# Fitting a nanobody to a conger eel galectin

How does a binder hold a surface where greasy side chains lie right beside charged ones? Covering hydrocarbon is usually favorable, but a polar group stripped of its water needs a new partner. That was the problem posed by this site on a galectin from Conger conger. Every structure and outcome here was a computational prediction, and none came from an assay.

The target sequence: MTVEFKNMSFKSGMELKVTGSPNKNASRFVIEVRESDENIALHFTPTFCGVIIMNSMKDGVWGEEVRSSHFPYQCLQEFVVTITFTDTAFYINLHDGHMLEFPNRLQKMRYDFIKIFDDVKVNGMDMK

The starting nanobody: EVQLVESGGGLVQAGGSLRLSCAASGSTVSNYASGWYRQAPGKQRVVVASIFRDGGTKYSNSVKGRFTISRDNAKNTVYLQMNSLKPEDTAVYYCWLLKSQFELYWGQGTQVTVSS

Co-folded model of the target and the binder:
Amino acid sequence: MTVEFKNMSFKSGMELKVTGSPNKNASRFVIEVRESDENIALHFTPTFCGVIIMNSMKDGVWGEEVRSSHFPYQCLQEFVVTITFTDTAFYINLHDGHMLEFPNRLQKMRYDFIKIFDDVKVNGMDMK
Amino acid sequence: EVQLVESGGGLVQAGGSLRLSCAASGSTVSNYASGWYRQAPGKQRVVVASIFRDGGTKYSNSVKGRFTISRDNAKNTVYLQMNSLKPEDTAVYYCWLLKSQFELYWGQGTQVTVSS
């Protein structure tokens, strides 16, 4: 499934909450905070081998991966991912209260596009 | 092109042992995270064990203390030693290799059946 949200005006200090359910036999799902197709501030991908990979893209070039072995997701089980950011970092609450940090390599204070795709059903999105 | 071939599955009585092998080609197992998951009929995939680039390991609670993951870099092979097997360990076991955010490879699986 692919869901795109445009004109989101996701600003530093706001909280983005994504509610979804991984598909049956999911391989991975992706949540992206983006400026454009070639500038992606956060590519957050739980892979169902039990590893979360985060990365960014600047001018069409992927950066260095950051990985975590903390993995609270299960196929078909609803999750809540909560994302906030500053000019230097994203903070991602994984569902179970565990939080990951990923650098805000694009250093923007506002991102207008959210993309959620691959092996997930999006149940809701909220931004405060 | 990466290929993973599992072997070593079979029928075993409860309390018994099996050793699974995952021979890799097209990539070097020592450079990446790899491991095992299992899937019983009608159930979701369950992560079993992982071995990371630095040699660190992680186990699910259901197998901790009974299963040991290891690798032989010279043979480019990942192993799962399964001891004290229980009927609930019955599943198809798949090895996996995680090269990047875009490249997760899985084998075709090997059946493990534990009879009471």

Residues were numbered sequentially along each chain, without an antibody numbering scheme. Each variant was built on the incumbent, the best design so far, and compared with it.

## L104->S

L104->S gave a far worse predicted binder. The binder's L104, in CDR3, had rested against target C49, whereas the serine variant had no reliable docked structure. A small, polar side chain presumably covered that nonpolar spot poorly.

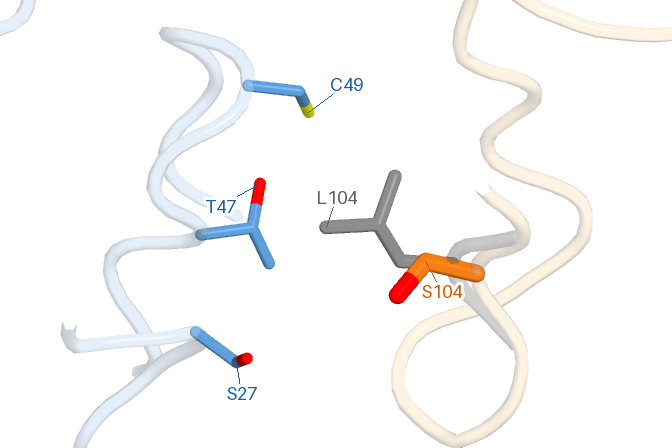
L104->S near target S27, T47 and C49, with the old side chain gray, the new one orange and target residues blue. The close-ups each come from a single predicted structure, whose polar contacts are dashed; the description keeps to bonds found in a majority of the models.

## S100->R/F102->Y

Introducing S100->R/F102->Y sharply lowered predicted binding. In CDR3, S100 had only grazed target I53, E65 and R67, while F102 lay against target W62. The model could not place the variant with confidence. Arginine added bulk and charge, and tyrosine a hydroxyl, but this pair could not separate their effects.

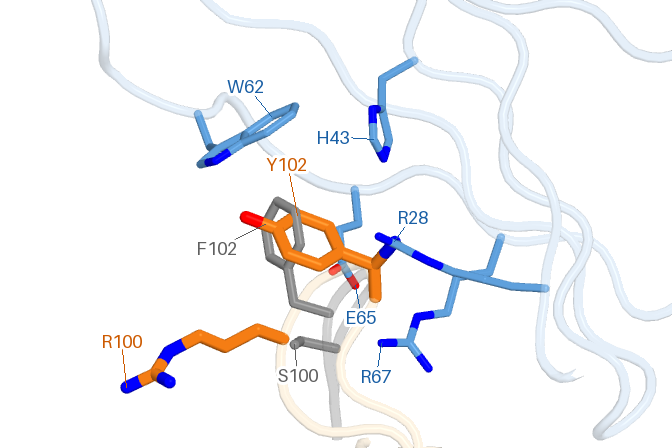
S100->R/F102->Y near target R28, W62, E65 and R67.

## K99->D/Q101->F

When K99->D/Q101->F was introduced, the modelled complex was much weaker. Within CDR3, K99 had hydrogen-bonded to target R67 through its backbone. Q101 had been busier, packing against target I53, N55 and W62, bonding to N55, and making backbone hydrogen bonds with target R28 and E65. No convincing arrangement emerged. Phenylalanine lacks glutamine's hydrogen-bonding amide, though the charge reversal at 99 may also have mattered.

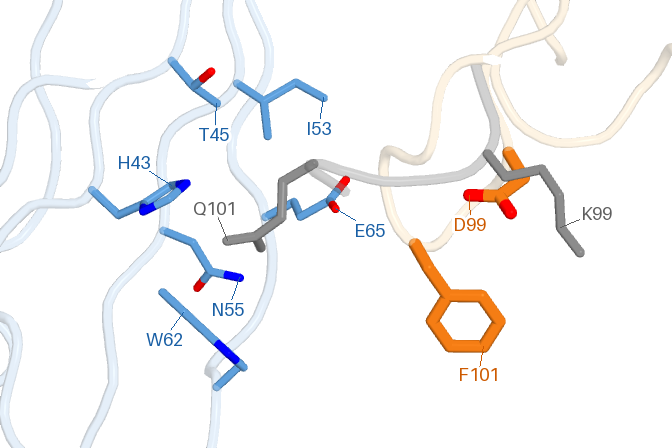
K99->D/Q101->F overlaid on the incumbent's pose, near target I53, N55, W62 and E65.

## F102->Y

In the F102->Y variant, the predicted bond with the target was far weaker than in the incumbent. The ring's contact with target W62 gave way to an uncertain pose. One added hydroxyl was enough, perhaps because it found neither room nor a partner. It could therefore have accounted for the earlier result with S100->R.

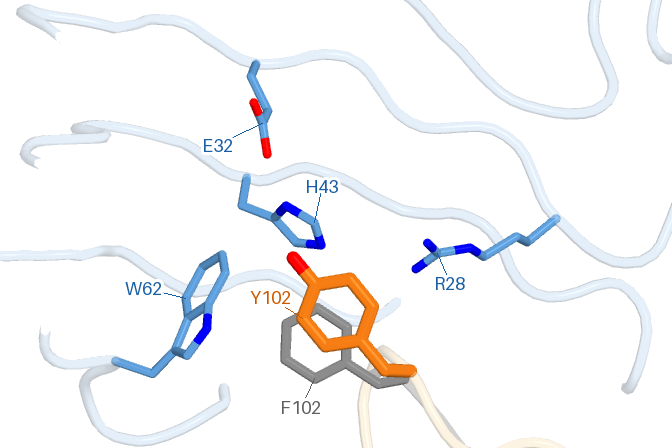
F102->Y near target R28, E32, H43 and W62.

## Q101->D/F102->W

Relative to the incumbent, Q101->D/F102->W was predicted to bind far worse, and it yielded no dependable complex. Aspartate shortened and charged the side chain that had bonded to target N55, while tryptophan enlarged the ring beside target W62. Either could have spoiled the fit.

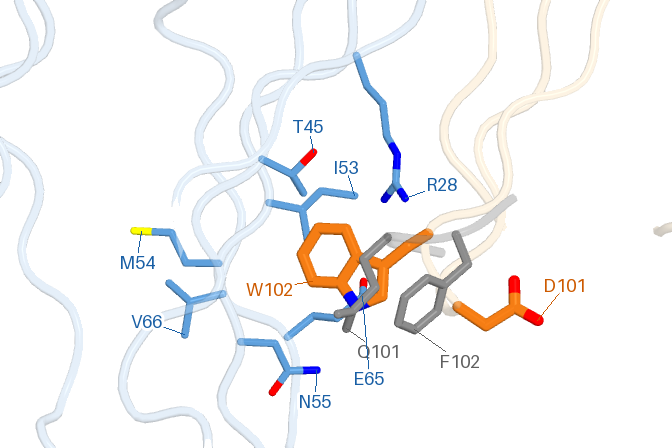
Q101->D/F102->W overlaid on the incumbent's pose, near target R28, I53, N55 and E65.

## W96->Y/L98->F

Next came W96->Y/L98->F, and the outcome was a steep decline in predicted binding. In CDR3, W96 had touched target C49, and L98 had nestled among target T47, C49, V51, I53 and R67. The variant's position was unresolved. Both replacements offered hydrophobic surface, so shape may have been the difficulty, though neither was tested alone.

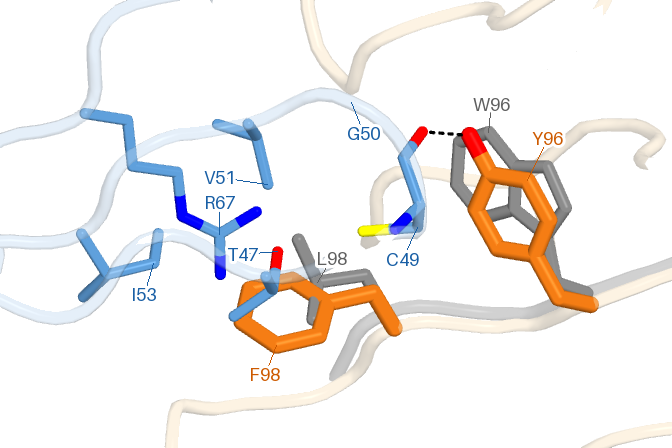
W96->Y/L98->F near target T47, C49, V51, I53 and R67.

## Q101->E

Q101->E made a much poorer predicted binder, with no trustworthy pose. Glutamate has nearly glutamine's shape, but it cannot donate a side-chain hydrogen bond, and it would bring negative charge near target E65. The position seemed to need a neutral amide, consistent with the phenylalanine and aspartate variants.

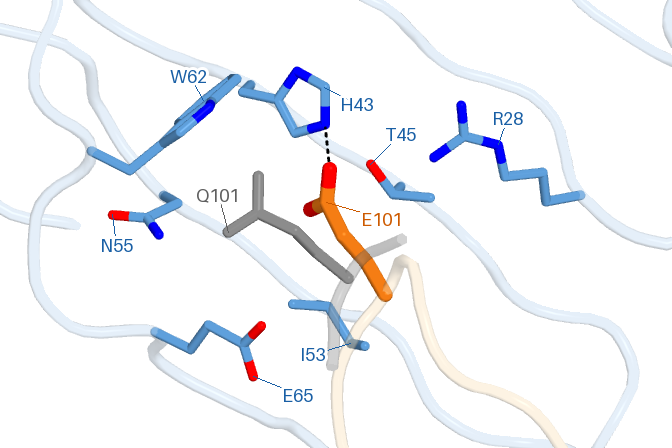
Q101->E near target R28, N55, W62 and E65.

## A33->D

Introducing A33->D raised predicted binding. This CDR1 alanine had scarcely reached target R67, whereas aspartate formed a salt bridge with it. The binder's R53 also came close to that arginine, an unfavorable pairing of like charges that the bridge apparently outweighed. This variant became the incumbent.

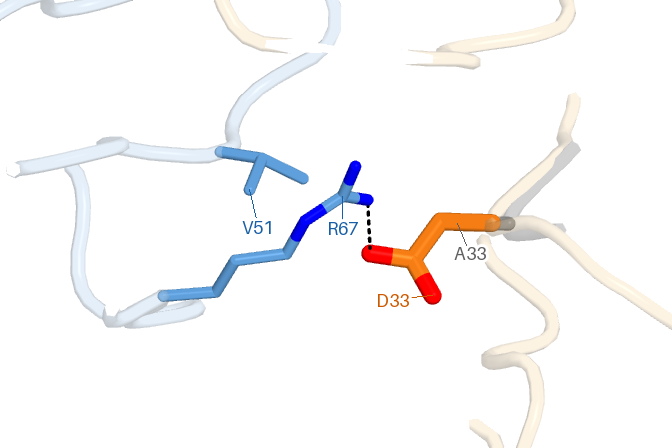
A33->D near target V51 and R67.

## L104->E

With L104->E, the computed complex was weaker. Leucine's contact with target C49 gave way to a glancing touch on target S27, and the binder's L98 lost both its packing and a backbone hydrogen bond with target R67. Like serine, glutamate appeared a poor substitute for nonpolar cover.

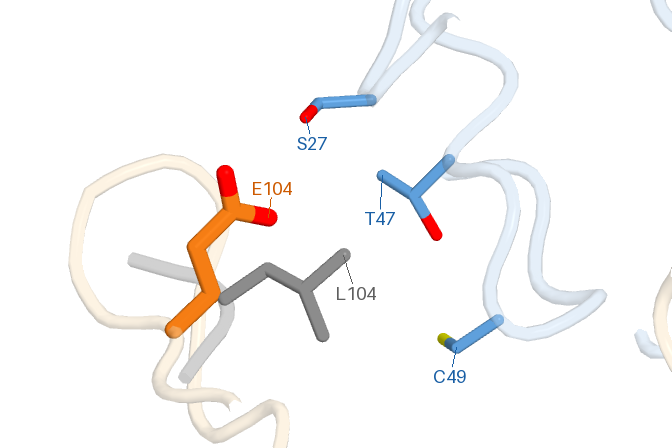
L104->E near target S27, T47 and C49.

## K58->I/K99->G

In the K58->I/K99->G variant, the modelled association was far weaker than in the incumbent, and the docking was uncertain. K58, in CDR2, had hydrogen-bonded to the backbone of target S69, which an isoleucine side chain cannot do. Glycine may also have loosened the backbone that bonded to target R67. The two effects remained entangled.

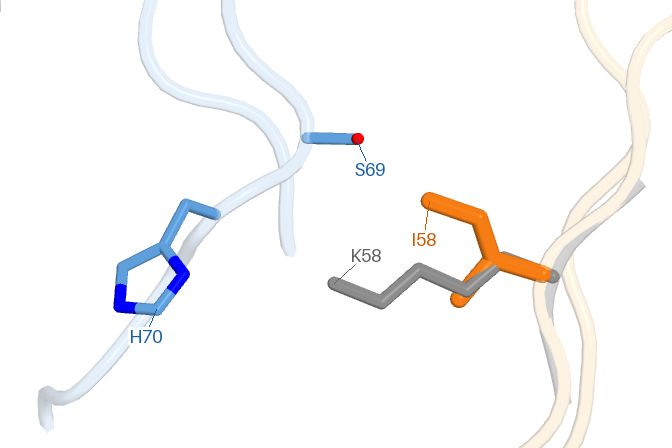
K58->I overlaid on the incumbent's pose, near target S69 and H70.

## K99->P

Relative to the incumbent, K99->P was predicted to bind better. Proline kept the backbone hydrogen bond to target R67, so the lysine side chain was dispensable. The binder's L98 lost its contact with target C49, and the contacts did not explain the gain. Proline may have steadied the loop in a way that aspartate and glycine would not. The incumbent now carried A33->D/K99->P.

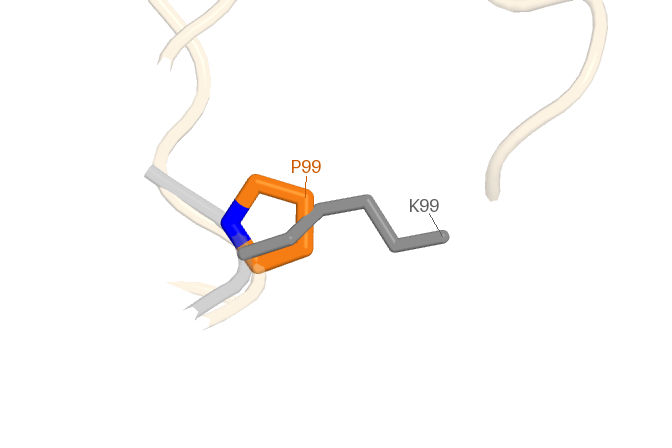
K99->P, with no target residue close enough to draw.

## E103->D

The next replacement was E103->D, and the outcome was essentially no change in predicted binding. Neither acid at this CDR3 position made lasting contact with the target, so shortening it presumably mattered little. The incumbent kept E103.

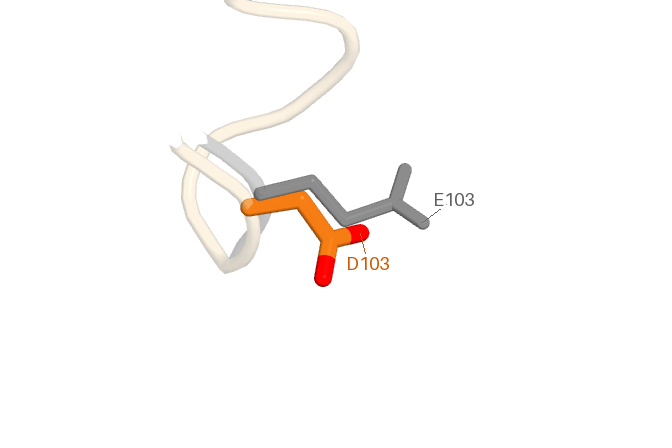
E103->D, with no target residue near enough to show.

## S100->G/F102->Y

S100->G/F102->Y produced a far worse predicted binder that could not be confidently docked. Glycine removed a side chain that had only brushed the target, while tyrosine altered the ring against target W62. Given tyrosine's earlier effect alone, glycine could not be judged, except that it offered no rescue.

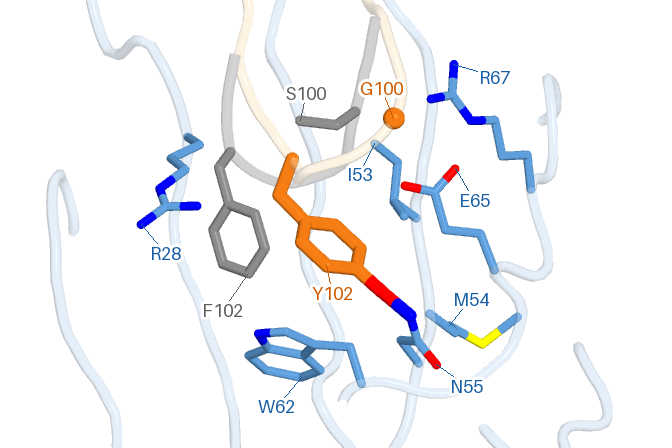
S100->G/F102->Y near target I53, W62, E65 and R67.

## L98->W/F102->S

Introducing L98->W/F102->S greatly reduced predicted binding and left the pose undefined. Tryptophan may have crowded the space leucine filled among target T47, V51, I53 and R67, while serine removed the ring that met target W62. Either was a plausible cause.

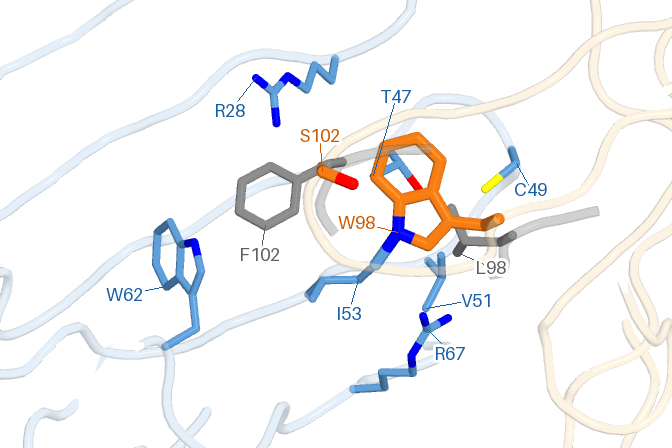
L98->W/F102->S near target V51, I53, W62 and R67.

## F102->Y on the A33->D/K99->P design

When F102->Y was introduced here, the predicted complex was much weaker. Again, no credible arrangement replaced the packing against target W62. The gains elsewhere had evidently not made the hydroxyl tolerable.

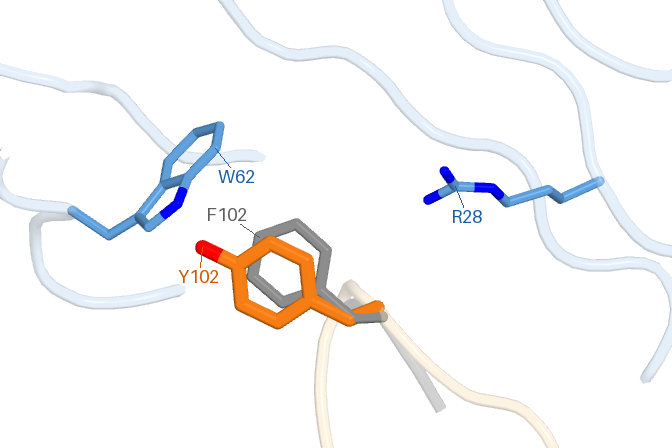
F102->Y near target R28 and W62.

## S50->M/R53->S

In the S50->M/R53->S variant, the predicted bond was stronger than in the incumbent. Both positions lay in CDR2. S50 had made no persistent contact, but methionine reached target G50 and V51. Serine at 53 stayed clear of the target and removed the positive charge near target R67. Added packing and relieved repulsion could each have helped, despite the binder's Q101 losing a hydrogen bond to target H43. The pair was carried forward.

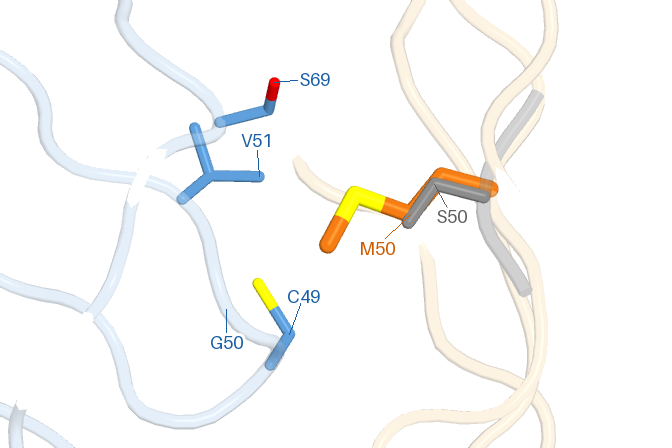
S50->M near target C49, G50, V51 and S69.

## E103->D on the design with S50->M/R53->S

Relative to the incumbent, E103->D was predicted to bind about the same. Position 103 still had no stable partner, and the binder's framework Q44 lost its packing against target C75 at no evident cost. The replacement was not retained.

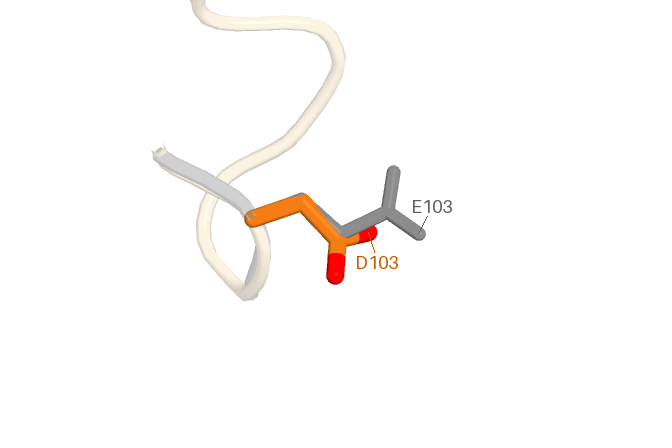
E103->D, with no target residue within drawing range.

## What the predictions favored

The best design carried A33->D/S50->M/R53->S/K99->P. It had a confidently modelled interface and was predicted to bind far better than the starting nanobody.

Its sequence: EVQLVESGGGLVQAGGSLRLSCAASGSTVSNYDSGWYRQAPGKQRVVVAMIFSDGGTKYSNSVKGRFTISRDNAKNTVYLQMNSLKPEDTAVYYCWLLPSQFELYWGQGTQVTVSS

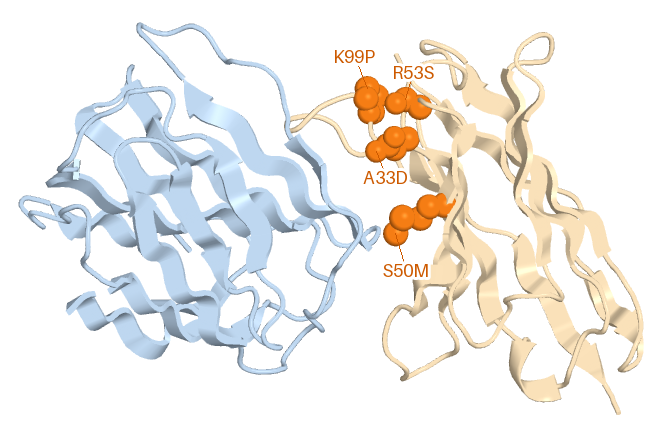
The final complex, with the target pale blue, the binder pale orange and the changed side chains as orange spheres.

The predictions favored preserving the CDR3 core: neutral Q101 bonding to target N55, unsubstituted F102 against target W62, and nonpolar L104 against target C49. W96 and L98 completed the hydrophobic cover, although they were only changed in pairs. The binder's F52 and K58 held target S69, while framework Q44 and R45 bonded to the target's backbone.

Around that core, the models favored an acid at binder position 33 facing target R67, proline at 99, and methionine at 50 together with a small neutral residue at 53. Position 103 accepted either acid. They argued against polar side chains at 104, negative charge at 101, a hydroxyl on the ring at 102 and, more tentatively, aromatic bulk at 98 or positive charge beside target R67.